Q: The target is a bacterial CdiI immunity protein domain-containing protein.

Target sequence: MNLPLTELQQFFGAYFNQDWTAEHSSADEVIDSFLLDSQRDVITTVKMEIIELINTYTNEPEFQNNLFHEQHCYYYYPNQWTSGPSWLNHIIVKFDEHLLKQENPI

Starting minibinder: SEEDLELVKRKVLEFIEENFGNKDFEIKVLDKLPKNLYEDDNKLYLPKVGPGKYFAIFRHKGELKILLVRLKDGEVRIHQIR

A model of the two together, with the target as the first chain:
Amino acid sequence: MNLPLTELQQFFGAYFNQDWTAEHSSADEVIDSFLLDSQRDVITTVKMEIIELINTYTNEPEFQNNLFHEQHCYYYYPNQWTSGPSWLNHIIVKFDEHLLKQENPI
Amino acid sequence: SEEDLELVKRKVLEFIEENFGNKDFEIKVLDKLPKNLYEDDNKLYLPKVGPGKYFAIFRHKGELKILLVRLKDGEVRIHQIR
């Protein structure tokens, strides 16, 4: 069965949407809002799909083409990050920190 | 809320009628994206993907169309992504 959107496409398309700057002042705030809104299994699935994306597109032009056009991400990360993988690894770090805090909910 | 959901439904149908000329849909409100999509042109899938965030998924002339729908402070914004 063909699903219309992967969890990764839903993450980028819904949270880094065309008007994301009207809701948030930084990409990190967008990531934090996703983490607050999402269950552990969704976060884990998106993390694994991020890793797959980094491993699939090993040169920057191909990475950008996929991220901006297939994943529907409207954050222009080159203004702040030297490469797509460098930004996506940052996302993984934020995901891991959040998941660790969930193991110790106080 | 029911009021928020009814607003979202109305705005989505208005957008589709204005941009595609079709409005006779059976709306399927969902907590997440369904695993099976009908090929029926009369279905509109409305999965919720976050607080105030939905996708609207429907067929137009046999092709699957996807809208991002955002509700914030009583305002609905809609963007076609596919």
């Amino acid at each position: 069965m063909n699903l219309p959107l992967t969890e990764l496409q839903q993450f980028f398309g819904a949270y880094f949407n065309q008007d994301w700057t009207a809701e948030h002042s930084s990409a990190d705030e967008v990531i934090d809002s996703f983490l607050l809104d999402s269950q552990r299994d969704v976060i884990t699935t998106v993390k694994m799909e991020i890793i797959e994306l980094i491993n699939t597109y090993t040169n920057e032009p191909e990475f950008q083409n996929n991220l901006f056009h297939e994943q529907h991400c409207y954050y222009y990360y080159p203004n702040q990050w030297t490469s797509g993988p460098s930004w996506l690894n940052h996302i993984i770090v934020k995901f891991d920190e959040h998941l660790l805090k969930q193991e110790n909910p106080i | 809320s029911e009021e928020d959901l009814e607003l979202v439904k109305r705005k989505v149908l208005e957008f589709i009628e204005e941009n595609f000329g079709n409005k006779d849909f059976e709306i399927k409100v969902l907590d997440k994206l369904p695993k099976n999509l009908y090929e029926d042109d009369n279905k509109l899938y409305l999965p919720k993907v976050g607080p105030g965030k939905y996708f609207a998924i429907f067929r137009h002339k046999g092709e699957l169309k996807i809208l991002l729908v955002r509700l914030k402070d009583g305002e609905v914004r809609i963007h076609q992504i596919r």

All structures and binding outcomes here are computed, not measured.

What does K35R/L64M do to the binder in the first trial?

A: The model finds it about as likely to bind, so the starting design stays. In strand 4, methionine rests against target P4 as leucine does. At loop position 35, lysine grazes target M1 and L3, and arginine only L3. Elsewhere, binder R77 loses its salt bridge to target D19, and binder H79 its hydrogen bond to target Q18, at no evident net cost.

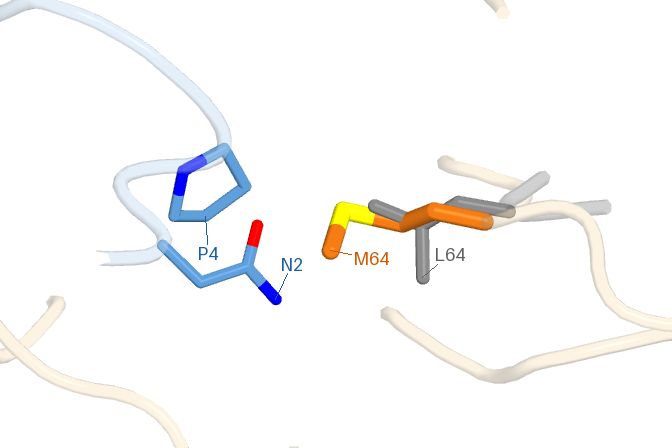
L64M beside target N2 and P4, with the old side chain gray, the new one orange and target residues blue. Only one of the repeated predictions is pictured each time, with dashes for its possible hydrogen bonds; the text counts only contacts that most of the models share.

Q: What about R70K/R82K?

A: Binding becomes less likely, by the model. In strand 4, R70 forms salt bridges with target D19 and E23, while lysine bridges only to E23, though it hydrogen-bonds to target N17. In strand 5, K82 lacks arginine's hydrogen bond to the target P4 backbone. Charge is conserved, so arginine's reach and shape may matter at either site.

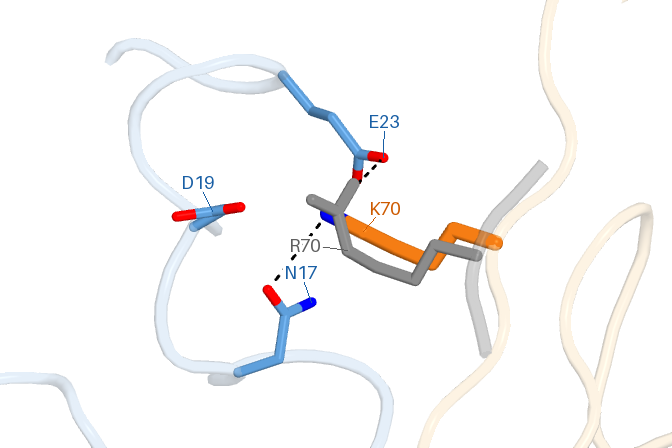
R70K with target N17, D19 and E23.

Q: And I81Y/R82F, putting aromatics in strand 5?

A: This design is predicted to be less likely to bind. Y81 keeps isoleucine's contact with target H72 and adds target L5 and G13, while F82 lies against target L5 and H72. The extra packing may not repay the loss of R82's hydrogen bond.

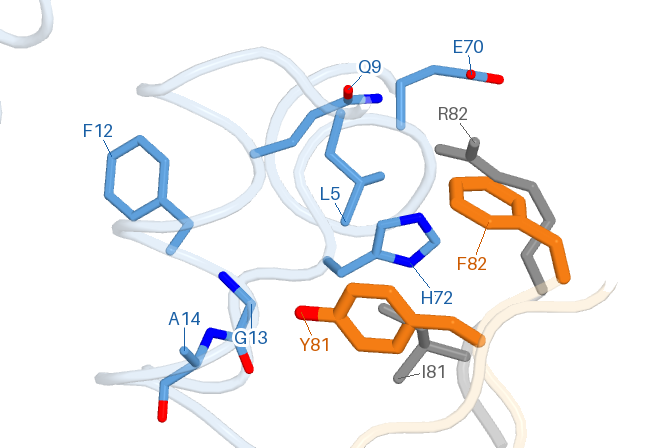
I81Y/R82F with target residues including L5, G13 and H72.

Q: How does L33H/I66M fare?

A: By the model, it is far less likely to bind. Loop residue L33 and strand 4 residue I66 both cover target P4 and L5. Histidine retains those contacts, reaches target Q10 and hydrogen-bonds to the L5 backbone, but M66 loses P4. A poorer fit on this nonpolar patch could come from either replacement.

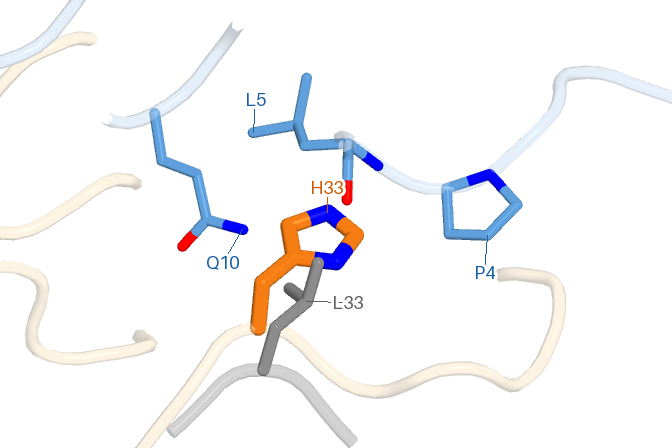
L33H with target P4, L5 and Q10.

Q: What does I57V do in strand 3?

A: The predicted chance of binding is about the same, and it is not adopted. The shorter valine loses isoleucine's steady contact with target P4, which suggests that this contact is dispensable.

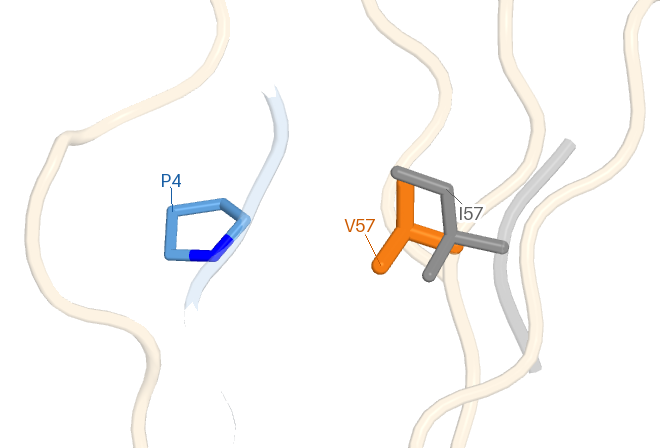
I57V beside target P4.

Q: What happens with G50M/R70K?

A: The model makes binding far less likely and cannot place the binder reliably, so there are no new contacts to interpret. G50 sits in a loop that skims target Y15, perhaps with no room for a side chain. Shortening R70 may also contribute.

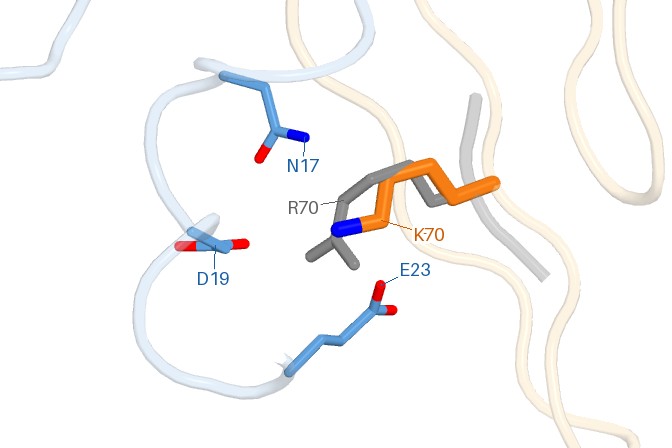
R70K near target N17, D19 and E23.

Q: And R77F/R82Y, both in strand 5?

A: That pair leaves the design far less likely to bind in the model. F77 gives up the salt bridge to target D19 and finds no lasting partner. Y82 trades the backbone hydrogen bond for glancing contact with target P4 and Q9. Rings seem poor substitutes for these polar links.

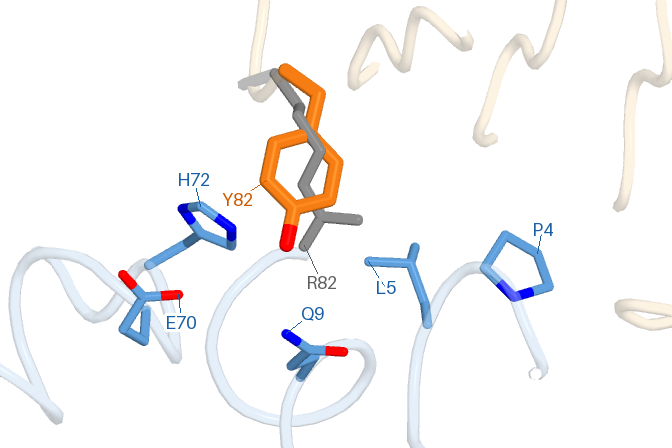
R82Y with target residues including P4 and Q9.

Q: What comes of F55Q/I66V?

A: Binding is computed to be far less likely, and no dependable complex emerges. F55 in strand 3 normally lies across target L5, Q10 and A14, with I66 against target P4 and L5. Making one polar and the other smaller probably erodes the hydrophobic center, though their effects cannot be separated.

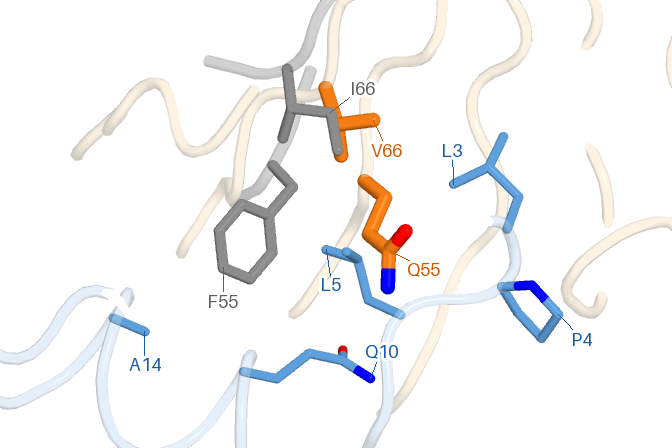
F55Q/I66V with target L3, P4, L5, Q10 and A14.

Q: How about K53Y/H79T?

A: It is far less likely to bind, according to the model. In strand 3, tyrosine keeps lysine's packing with target A14 and Y15 but cannot form its salt bridge to target E23. In strand 5, threonine loses histidine's hydrogen bonds to target Q18 and D19. Binder R70 also loses its bridge to D19, so a thinned polar network is a plausible cause.

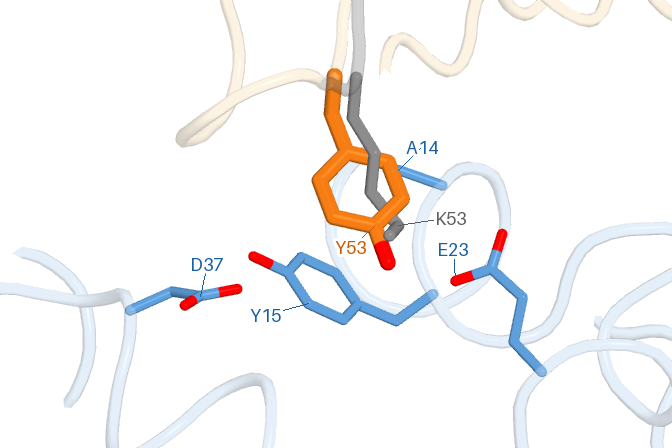
K53Y with target A14, Y15, E23 and D37.

Q: What does F55Y do alone?

A: It lowers the modelled likelihood of binding. The ring still meets target L5 and A14, but no longer Q10. Only a hydroxyl is added, so its bulk or polarity apparently suits this site poorly.

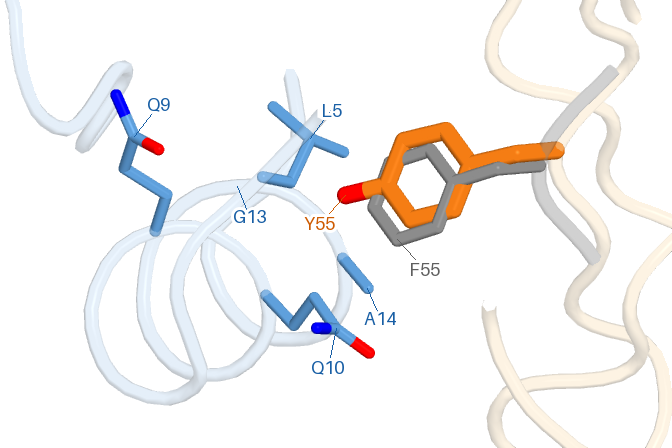
F55Y with target residues including L5, Q10 and A14.

Q: And I81S?

A: With serine, the model rates the design far less likely to bind. Isoleucine sits against target H72, which the small, polar serine hardly reaches, so nonpolar bulk probably helps seat this end of strand 5. Contacts shift elsewhere too, with binder R70 losing its salt bridge to target D19.

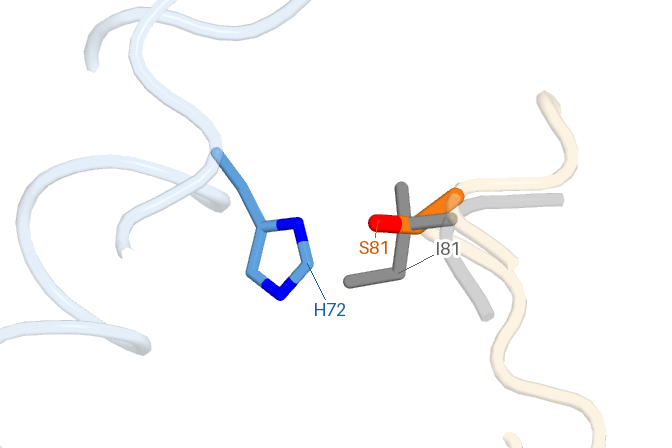
I81S beside target H72.

Q: What is the result of R70H/R77N?

A: The design is less likely to bind, by the model. H70 hydrogen-bonds to target E23 and N77 just brushes target D19, but the arginines' salt bridges are gone. These acidic residues seem to prefer long, positively charged partners.

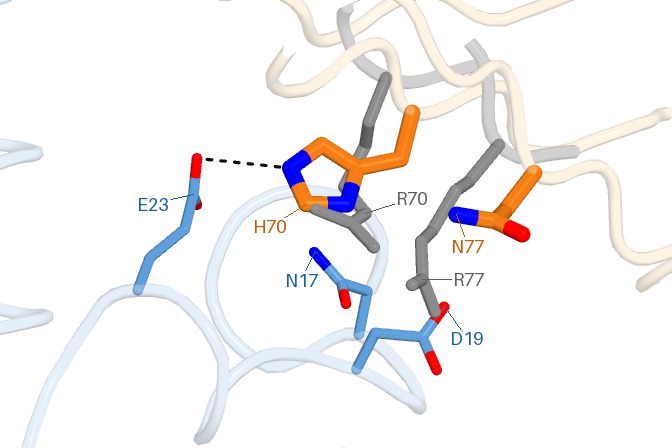
R70H/R77N with target N17, D19 and E23.

Q: How does the loop replacement K35W turn out?

A: Predicted binding is less likely. Tryptophan settles against target L3, where lysine only grazes target M1 and L3. The contacts do not explain the decline.

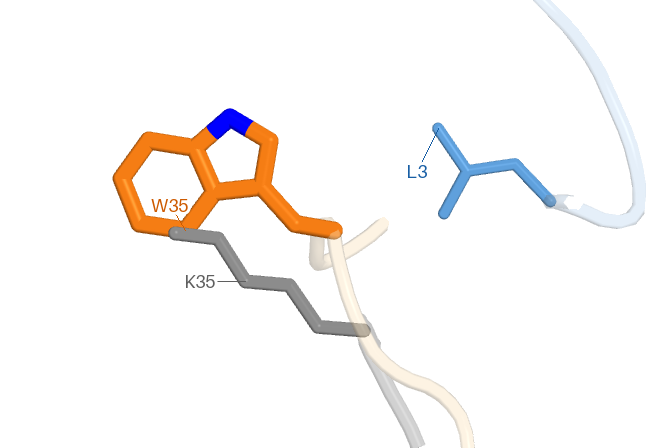
K35W beside target L3.

Q: What about I66Q/L68I in strand 4?

A: The model judges this far less likely to bind and gives no trustworthy arrangement. Originally, I66 meets target P4 and L5, and L68 meets target A14 and N17. An amide may be unwelcome on the nonpolar patch, but the altered branching at 68 could also matter.

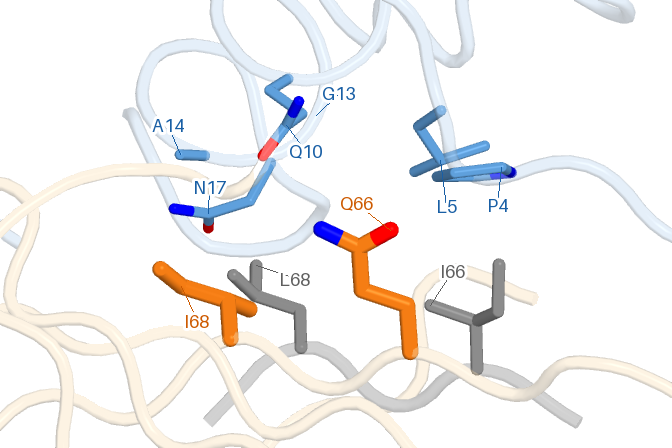
I66Q/L68I with target residues including P4, L5, A14 and N17.

Q: And G50E/R82V?

A: Binding is far less likely in the prediction, with the binder's placement uncertain. Valine's side chain cannot supply R82's hydrogen bond to the target P4 backbone, and glutamate brings bulk and negative charge to the loop near target Y15. Either could be responsible.

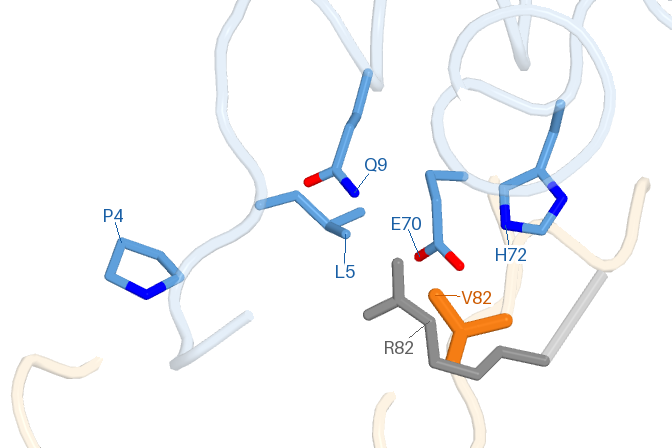
R82V with target residues including P4, L5 and H72.

Q: What does L33M do?

A: It makes the design far more likely to bind, by the model, and this becomes the best design so far. Methionine preserves leucine's contacts with target P4 and L5 and extends to target Q10, although binder K53 loses its salt bridge to target E23. A flexible, nonpolar chain may fit this surface better. Histidine also reaches Q10 in L33H/I66M, so that contact alone guarantees nothing.

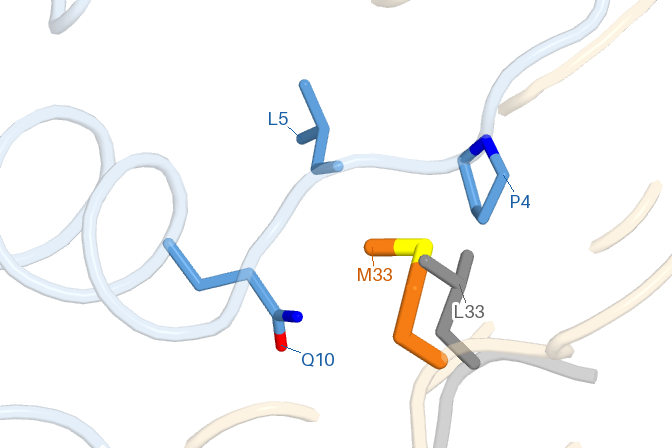
L33M with target P4, L5 and Q10.

Q: With M33 carried forward, what does P34K/L68T do?

A: The model finds it more likely to bind than the best design so far, and both replacements are kept. Loop residue K34 lightly touches target L3 as well as P4, which proline also skims. T68 gives up leucine's packing with target A14 and N17, only grazing target G13 and Q18. Elsewhere, binder Y38 meets target P4 and binder K53 regains its bridge to target E23, while binder R70 loses its links to target N17 and D19. The gain may come from this resettling, and neither replacement can be credited alone.

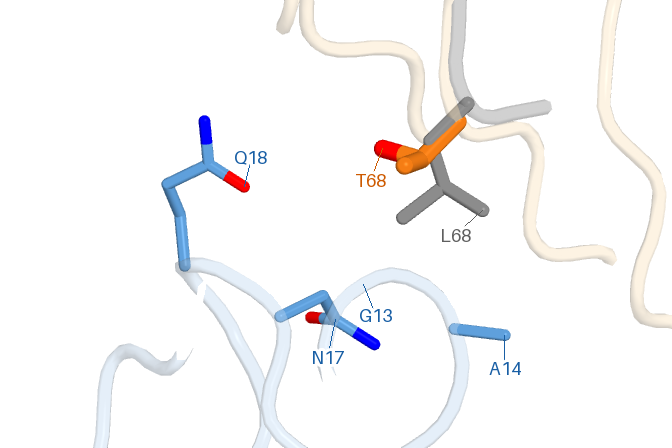
L68T with target G13, A14, N17 and Q18.

Q: Which design is best overall?

A: The one carrying L33M/P34K/L68T. By the model, it is far more likely to bind than the start, and its interface is predicted with confidence.

Final sequence: SEEDLELVKRKVLEFIEENFGNKDFEIKVLDKMKKNLYEDDNKLYLPKVGPGKYFAIFRHKGELKILTVRLKDGEVRIHQIR

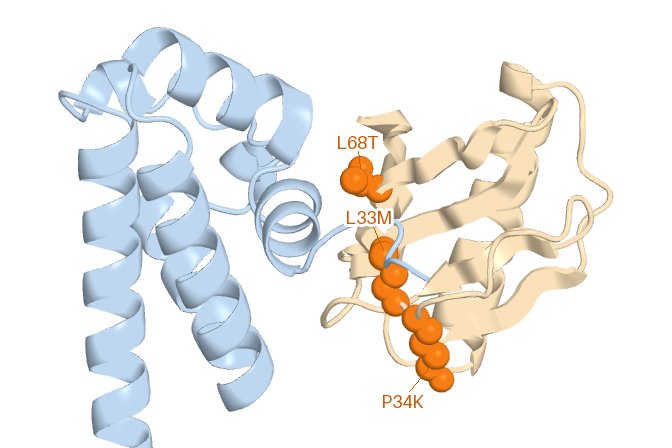
The final complex, with the target pale blue, the binder pale orange and side chains that differ from the start as orange spheres.

Q: What does this target want from a binder?

A: The predictions favor nonpolar cover for target P4, L5 and A14, supplied by binder M33, F55 and I66, along with a hydrophobic side chain like I81 against target H72. Single replacements support the choices at 33, 55 and 81, while the evidence for 66 comes only from pairs.

Around that center, they favor positive side chains at binder positions 53, 70 and 77 facing target E23 and D19, histidine at 79 beside target Q18 and D19, and arginine at 82 hydrogen-bonding to the target P4 backbone. These preferences also rest on paired replacements.

Binder positions 35, 57 and 64 tolerate the conservative changes tried. The predictions argue against adding polarity at 55, serine at 81, tryptophan at 35 and aromatics in place of the charged contacts. Less certainly, they also disfavor replacing the glycine at 50.